# Minibinder recognition of a transposase domain

The target was a Transposase IS116/IS110/IS902 C-terminal domain-containing protein from Gammaproteobacteria.

Target sequence, possibly a single domain: MQAITRFDDEIKTLYKQHSDRAIFDSLPGAGPQLAPRLLAAMGSNRDRYKCAADIQKYAGIAPVTERSGKKEWIHWRYSCTKFLRQTFVEWAGLSVRYSFWAKAYYRQQEAKGKPHNTIIRSLAFKWIRILFRCWKTHTPYDESTYLIALKSKGSPLLKFAVESEL

Starting binder: QDYSLEDLLLFFLLQMYFYIHRHHDDDDDDDDSKEVAKELLKEFKKRAKEYMEKNGQDVNKSMKKIEKLFYEAVQ

Structure prediction before any mutation:
Amino acid sequence: MQAITRFDDEIKTLYKQHSDRAIFDSLPGAGPQLAPRLLAAMGSNRDRYKCAADIQKYAGIAPVTERSGKKEWIHWRYSCTKFLRQTFVEWAGLSVRYSFWAKAYYRQQEAKGKPHNTIIRSLAFKWIRILFRCWKTHTPYDESTYLIALKSKGSPLLKFAVESEL
Amino acid sequence: QDYSLEDLLLFFLLQMYFYIHRHHDDDDDDDDSKEVAKELLKEFKKRAKEYMEKNGQDVNKSMKKIEKLFYEAVQ
Repeated sequence: MQAITRFDDEIKTLYKQHSDRAIFDSLPGAGPQLAPRLLAAMGSNRDRYKCAADIQKYAGIAPVTERSGKKEWIHWRYSCTKFLRQTFVEWAGLSVRYSFWAKAYYRQQEAKGKPHNTIIRSLAFKWIRILFRCWKTHTPYDESTYLIALKSKGSPLLKFAVESEL
Repeated sequence: QDYSLEDLLLFFLLQMYFYIHRHHDDDDDDDDSKEVAKELLKEFKKRAKEYMEKNGQDVNKSMKKIEKLFYEAVQ
């Protein structure tokens, strides 16, 4: 479909030119499909979100009756929330294949009997905190640096990952 | 508050694309998704106008390009 290809081409062009591209290129599991969506979710204005919890709330579901009398605004808010939620949830799911700590987290939670969607939602919340820090500080994600930080804090996650490989 | 031009264009282009190409696996119907995409275009034009007024930069060419992409995608 030629119209879809022109959409994709324009998205790639705008993404390639964006000054924050390096941050989103660095995210494990994002790839060419999700990296532009994640960038669009964050924007470049570092005042847009005060903390990671703001992002987590905007990616959540708000009740429809919250804004009676402003039907157009309520519809728009659901559109943003659904776009954001799908973007972060899809990324978290893909990250299990491409990030050692994300895979370790998934397996640890799975061993506790947690259902898939519960694990992915929790993983998405963790990724949002990481992305917020990278985005706020203009610093690409570095898996090795993150793993070193987890090790220096004595994270049970790294212990679980090492033991399960043995 | 402040959008870069790239942020404004990417944000609305990706959201419109997301809703134009959605399938029936969500809690919304297909016609609802297309109506969301139409409302996104309307909001984009409003925000682009606000951007031009605030920054003194003419972005009408970019607005028409995105509008053209939208109508080509929905027929």

All structures and mutational effects were inferred from computed predictions, and none was measured.

## 1. Leu9Ala + Glu39Leu

Leu9Ala + Glu39Leu was predicted to hurt binding relative to the starting design, the initial baseline. In the binder's first helix, Leu9 had rested against target Leu14; in its second, Glu39 had sat near the like-charged target Glu72. The mutant could not be placed reliably on the target, so its contacts and the cause of the decline remained unknown.

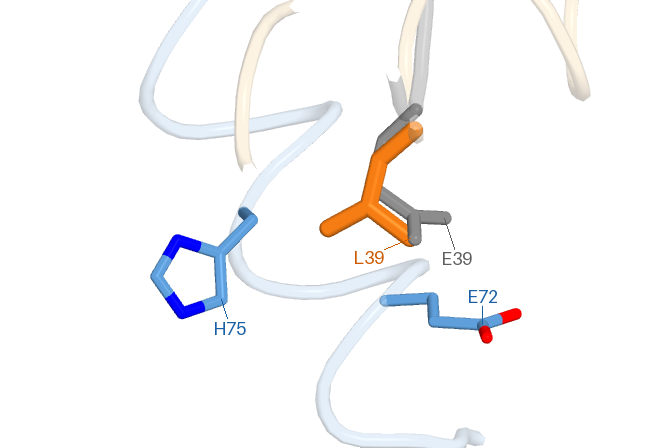
Glu39Leu with target Glu72 and His75, showing the old side chain in gray, the new one in orange and target residues in blue. The close-ups each come from a single predicted structure, whose polar contacts are dashed; the text follows the consensus of the predictions, so the two can differ.

## 2. Tyr17Arg

Predicted binding improved with Tyr17Arg, which became the baseline. In the first helix, Tyr17 had lain against target Ile4 and Phe7 and hydrogen-bonded to target Asp8. Arginine kept those hydrophobic neighbors, reached target Ile11 and formed a salt bridge with Asp8. Its nonpolar stem and positive tip probably suited this greasy patch with an acidic edge.

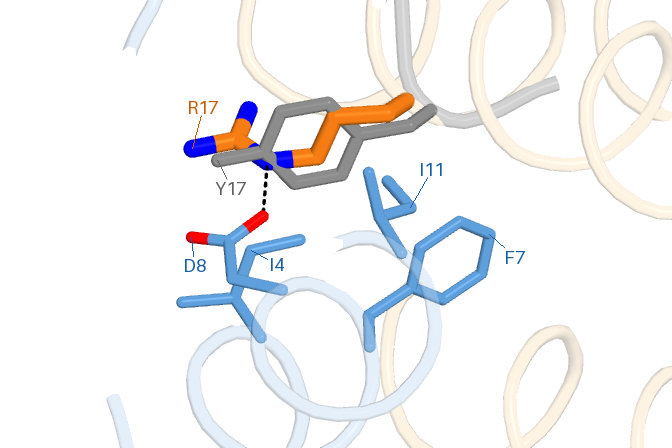
Tyr17Arg with target Ile4, Phe7, Asp8 and Ile11.

## 3. Leu10Ile + Leu69Phe

In the Leu10Ile + Leu69Phe variant, modelled recognition was poorer than in the baseline. Isoleucine in the first helix kept target Leu14 but exchanged target Ile11 for Tyr15 and Leu39. In the third helix, phenylalanine retained target Arg6 and Phe7 but lost Glu10, against which binder Lys65 also stopped packing. Either change of shape could have spoiled the fit.

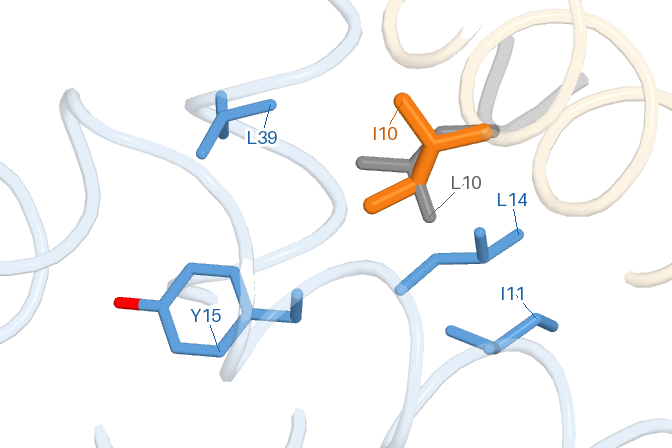
Leu10Ile with target Ile11, Leu14, Tyr15 and Leu39.

## 4. Phe12Ala

Phe12Ala was predicted to leave affinity about unchanged, and the baseline stood. Removing this first-helix ring abolished its contact with target Trp76, while binder Phe11 gained target Ala40 and binder Tyr3 hydrogen-bonded to target Arg48. The aromatic pairing appeared dispensable or easily offset.

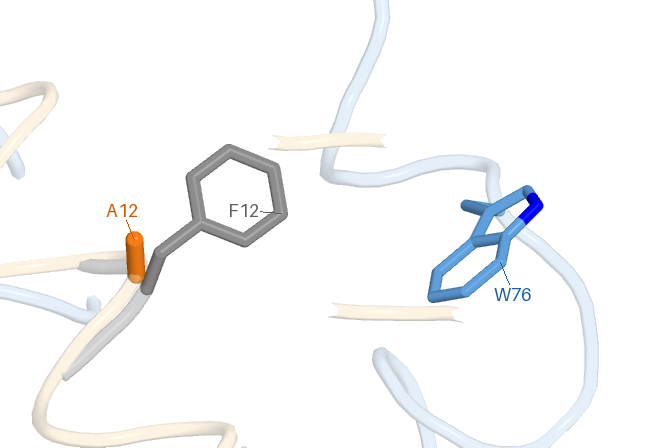
Phe12Ala with target Trp76.

## 5. Asp2Glu + Phe12Ala

Asp2Glu + Phe12Ala made little difference to computed binding and was not kept. In the N-terminal loop, position 2 lost its backbone hydrogen bond to target Asn45, but binder Gln1 formed one instead. Ala12 again lacked a lasting contact, and binder Arg47 met target Trp76. Substitute partners may have covered both losses.

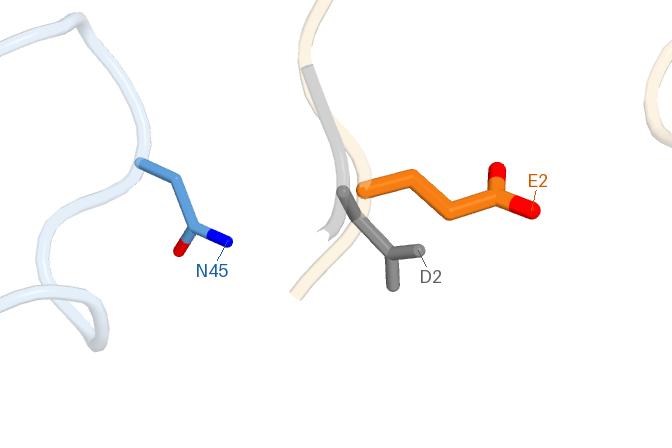
Asp2Glu with target Asn45.

## 6. Gln15Glu + Leu40Ile

Binding was predicted to strengthen with Gln15Glu + Leu40Ile, and both mutations entered the baseline. Gln15, in the first helix, had simply leaned on target Phe83. Glutamate kept that contact and added a salt bridge to target Arg77 and hydrogen bonds to target Ser79 and the Cys80 backbone, a natural setting for a carboxylate.

In the second helix, position 40 left target Trp76 and only grazed target Arg77 and Ser79. Binder Phe11 and Phe12 also left Trp76, with Phe11 moving onto target Ala40 and Ile74. The gain could have come from the polar network, the repacking or both.

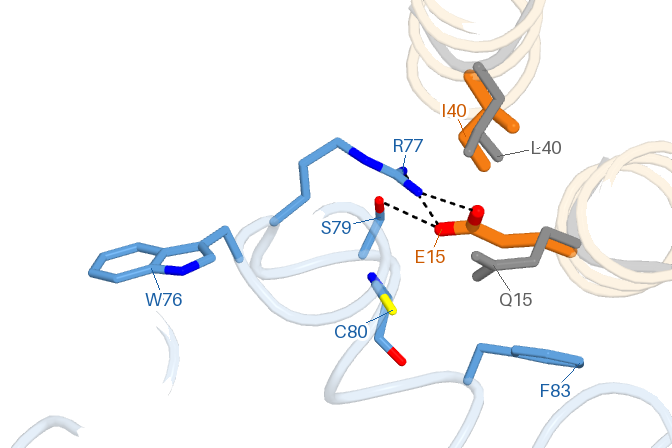
Gln15Glu + Leu40Ile with target Trp76, Arg77, Ser79, Cys80 and Phe83.

## 7. Asp29Leu

Predicted recognition by the Asp29Leu variant was far poorer than by the baseline. Neither residue, in the acidic loop after the first helix, held a persistent target contact. Elsewhere, binder Tyr3, Phe11 and Leu14 lost target Trp73, Ile74 and Pro36, respectively, while other contacts formed. These shifts did not explain so large a drop, though an effect on loop shape or charge was possible.

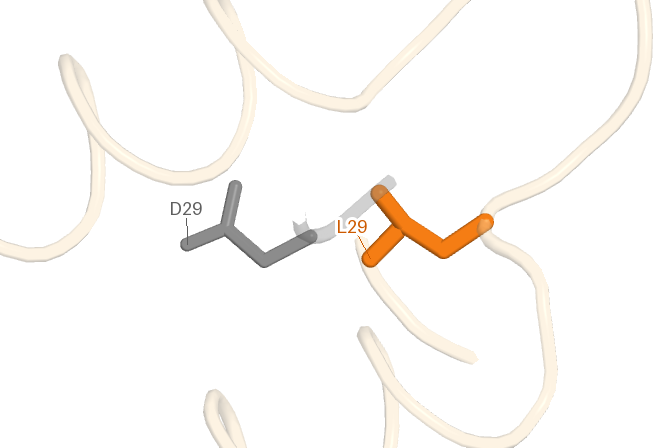
Asp29Leu, with the old binder superimposed on the new pose and no target residue near enough to draw.

## 8. Ser4Arg

Ser4Arg left expected affinity near the baseline and was set aside. Serine in the N-terminal loop had brushed target Ser44, whereas the longer arginine hydrogen-bonded to target Ser19. Binder Tyr3 and Phe11 lost target Trp73 and Ile74, perhaps cancelling any benefit.

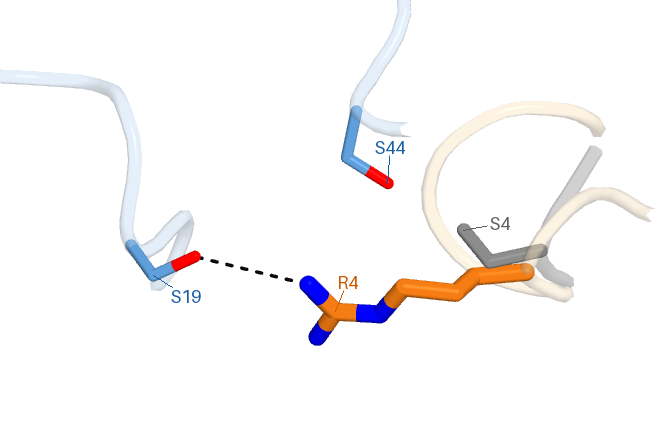
Ser4Arg with target Ser19 and Ser44.

## 9. Glu6Asn + Phe18Tyr

Glu6Asn + Phe18Tyr, both in the first helix, hardly changed predicted binding and was not retained. Where glutamate had no regular partner, Asn6 touched target Leu14 and hydrogen-bonded to its backbone. Tyr18 kept target Phe83 and Gln86 but gave up the phenylalanine's contacts with target Arg37 and Lys82. The changes may have balanced, or each may have mattered little.

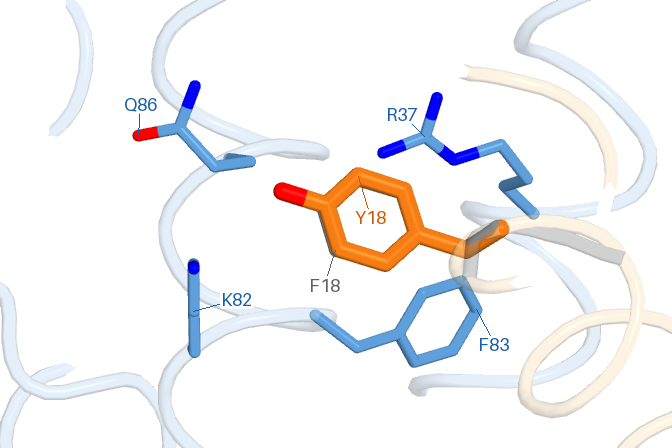
Phe18Tyr with target Arg37, Lys82, Phe83 and Gln86.

## 10. Phe18Met + Ala73Met

Computed binding worsened sharply with Phe18Met + Ala73Met. Met18 lost target Arg37 and Lys82 while keeping Phe83 and Gln86, but tyrosine had done likewise in a design that held level. In the third helix, Met73 pressed against target Ala3, Ile4 and Phe7, which alanine had only skimmed. Binder Glu15 also lost its salt bridge to target Arg77. Removal of the ring at 18 or added bulk at 73 may have displaced the binder.

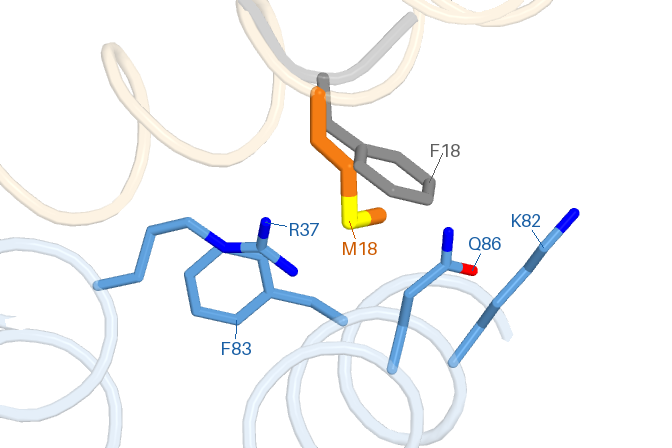
Phe18Met with target Arg37, Lys82, Phe83 and Gln86.

## 11. Glu15Lys + Phe70Met

In the Glu15Lys + Phe70Met variant, modelled recognition roughly equalled that of the baseline, which remained in place. Lysine gave up the bonds to target Arg77 and the Cys80 backbone, but still hydrogen-bonded to target Ser79 and lay along Trp76, Cys80 and Phe83. Met70, in the third helix, engaged target Phe7 more fully than phenylalanine had. A negative charge at 15 thus seemed nonessential, although Met70 may have compensated.

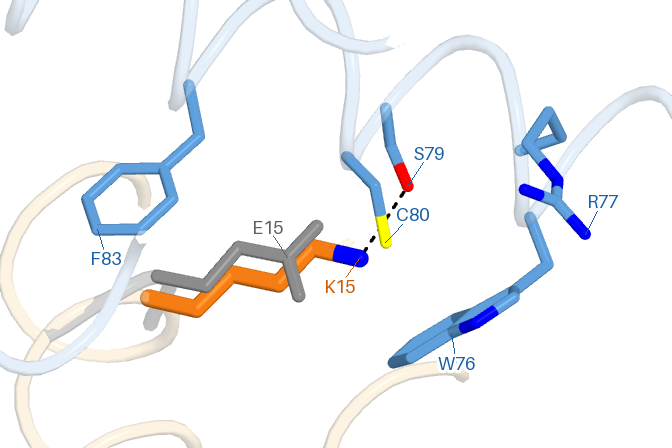
Glu15Lys with target Trp76, Arg77, Ser79, Cys80 and Phe83.

## 12. Tyr3Glu + His21Phe

Tyr3Glu + His21Phe was predicted to yield a better binder and became the baseline. In the N-terminal loop, position 3 traded contact with target Trp73 for a glancing approach to target Arg48. At the end of the first helix, His21 had touched only target Ile4, whereas phenylalanine covered target Ala3, Ile4 and Phe7. Binder Leu9 and Met16 also picked up target Leu14 and Phe7, respectively. A nonpolar ring on a nonpolar patch was a plausible source of the gain, but neither mutation was tested alone.

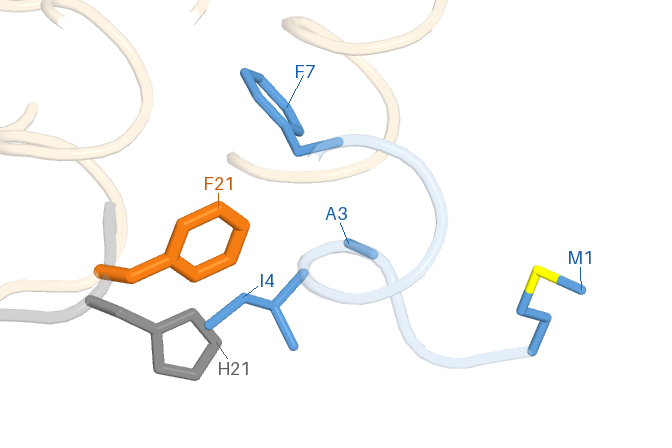
His21Phe with target Met1, Ala3, Ile4 and Phe7.

## 13. Phe21Trp

Phe21Trp had no appreciable effect on predicted binding, so phenylalanine stayed. The larger ring met the same target residues, Ala3, Ile4 and Phe7. The patch apparently had room for extra bulk without rewarding it.

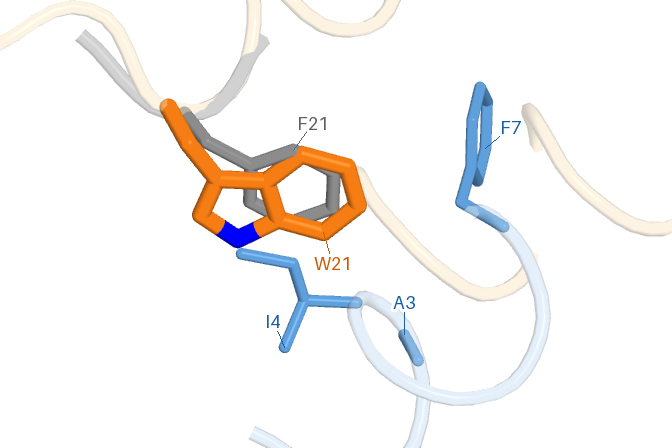
Phe21Trp with target Ala3, Ile4 and Phe7.

## 14. Ile66Val + Glu72Leu

Modelled binding held with Ile66Val + Glu72Leu, both in the third helix, and the baseline was kept. Position 66 had no stable target contact in either form. Leu72 replaced a salt bridge to target Arg6 with faint contacts to target Ala3 and Arg6. That ion pair probably contributed little, as is common where water competes for charges.

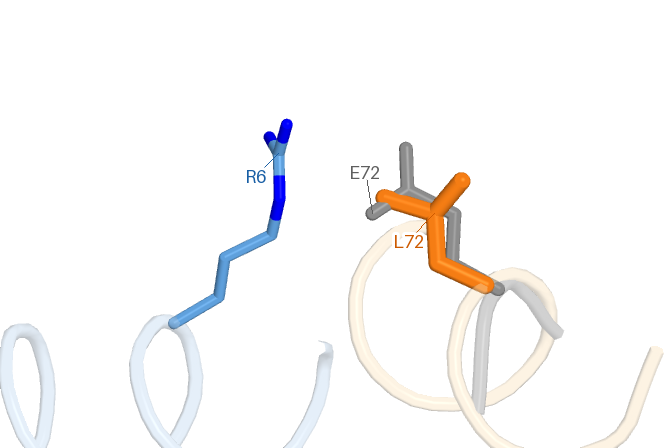
Glu72Leu with target Arg6.

## 15. Leu10Ile + Tyr19Leu

The Leu10Ile + Tyr19Leu variant was predicted to recognize the target far less well than the baseline. Ile10 kept target Ile11 and Leu14 and added Tyr15 and Leu39. Farther along the first helix, Leu19 still touched target Ser79 but lost the tyrosine's hydrogen bond to that residue's backbone and its contact with target Lys82. Binder Glu15 lost target Arg77 and Phe83 as well. Both designs containing Ile10 had declined, suggesting that branching near the backbone fitted poorly here, but losing Tyr19 could also have been costly.

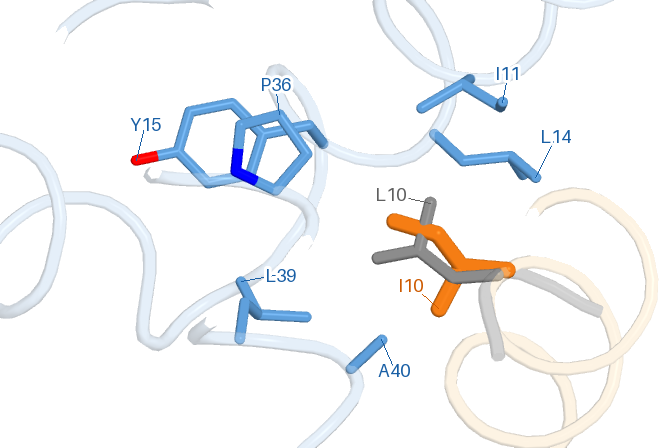
Leu10Ile with target Ile11, Leu14, Tyr15, Pro36, Leu39 and Ala40.

## 16. Val36Ile + Glu43Asp

Val36Ile + Glu43Asp, both in the second helix, left predicted affinity essentially level and was not adopted. Position 36 stayed on the fringe of target Ser79. Glu43 had lain against target Arg77, and the shorter aspartate added a salt bridge to it. That arginine already paired with binder Glu15 in the baseline, so another acid may have offered little.

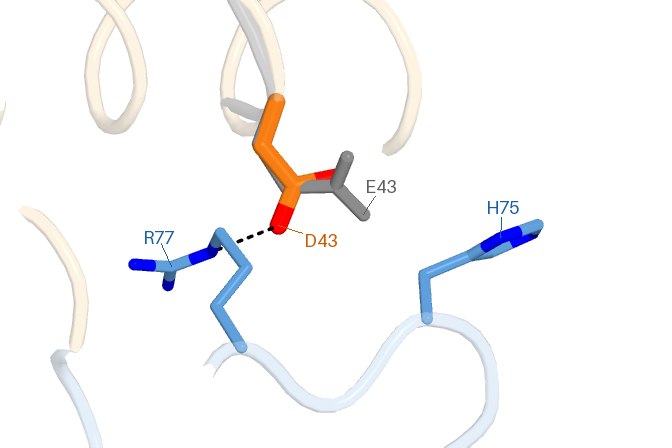
Glu43Asp with target His75 and Arg77.

## 17. Tyr19Trp

Tyr19Trp scarcely altered expected binding, and tyrosine remained. Tryptophan preserved both the hydrogen bond to the target Ser79 backbone and the packing against target Ser79 and Lys82. Unlike leucine, both residues offered a ring and a hydrogen-bond donor, which probably made them interchangeable.

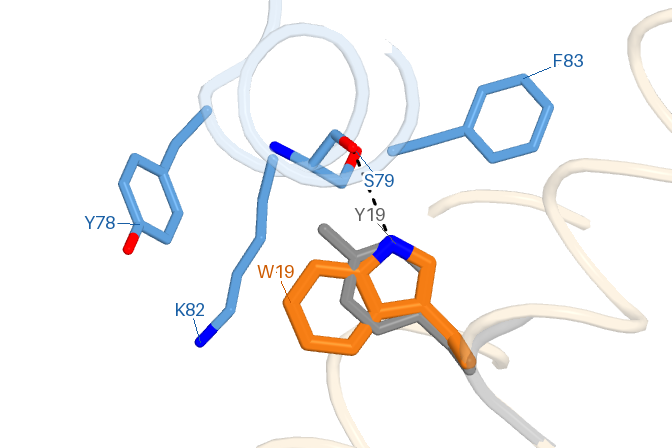
Tyr19Trp with target Tyr78, Ser79, Lys82 and Phe83.

## 18. Gln1Asp

Predicted binding held with Gln1Asp, which was not carried forward. The binder's first residue lost its backbone hydrogen bond to target Asn45 and found no lasting replacement. A bond made by a presumably mobile chain end seemed to count for little.

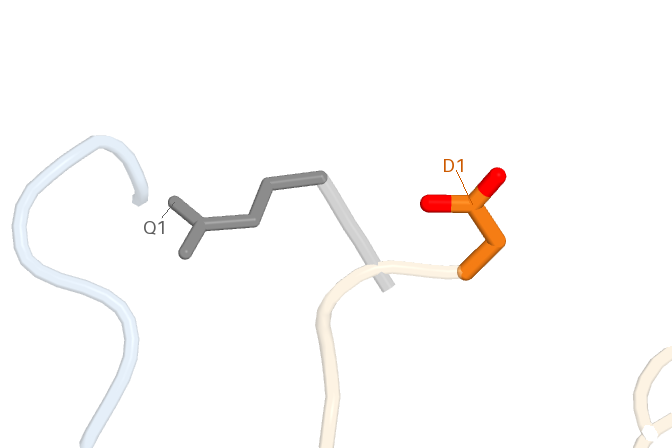
Gln1Asp, with the old binder overlaid on the new pose and no target residue within drawing range.

## What the predictions favored

The best design was the twelfth, carrying Tyr3Glu + Gln15Glu + Tyr17Arg + His21Phe + Leu40Ile. It was predicted to bind far better than the starting design, with a confidently modelled interface.

Final binder: QDESLEDLLLFFLLEMRFYIFRHHDDDDDDDDSKEVAKEILKEFKKRAKEYMEKNGQDVNKSMKKIEKLFYEAVQ

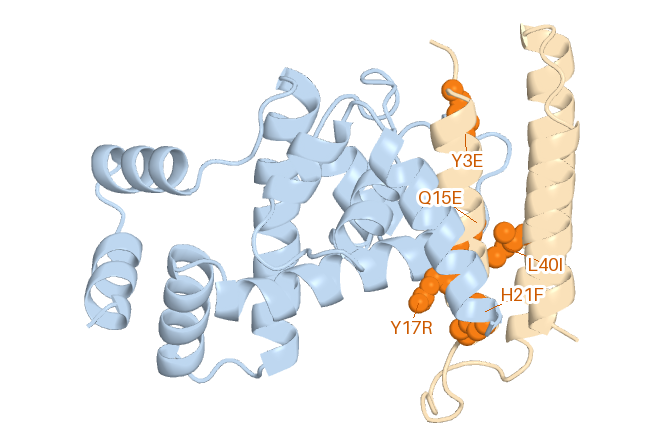
The final complex, with the target in pale blue, the binder in pale orange and side chains that differ from the start as orange spheres.

The binder's first helix carried most of the interface. Its Leu9, Leu10, Leu13 and Leu14 covered the hydrophobic stretch around target Phe7, Ile11 and Leu14, while its Phe11, Leu14 and Phe18 met target Phe83. Binder Asp7 hydrogen-bonded to target His18 and Ser44, and the third helix contributed Lys65 and Leu69 near target Glu10.

The predictions most clearly favored arginine at binder position 17, beside target Asp8, the only improvement isolated by a single mutation. They also favored phenylalanine or tryptophan at 21, over target Ala3, Ile4 and Phe7, and were consistent with an aromatic residue at 18 and an aromatic hydrogen-bond donor at 19. At 15, a long polar side chain reaching target Ser79 appeared suitable, with glutamate adopted alongside Ile40 and lysine tolerated alongside Met70.

The predictions argued against leucine in place of binder Asp29, which paired with target Lys82 in the final model. Ile10, Leu19, Phe69, Met18 + Met73 and Ala9 + Leu39 were also suspect, although they appeared only in double mutants. Extra polar contacts from binder positions 4, 6 and 43 brought no predicted gain.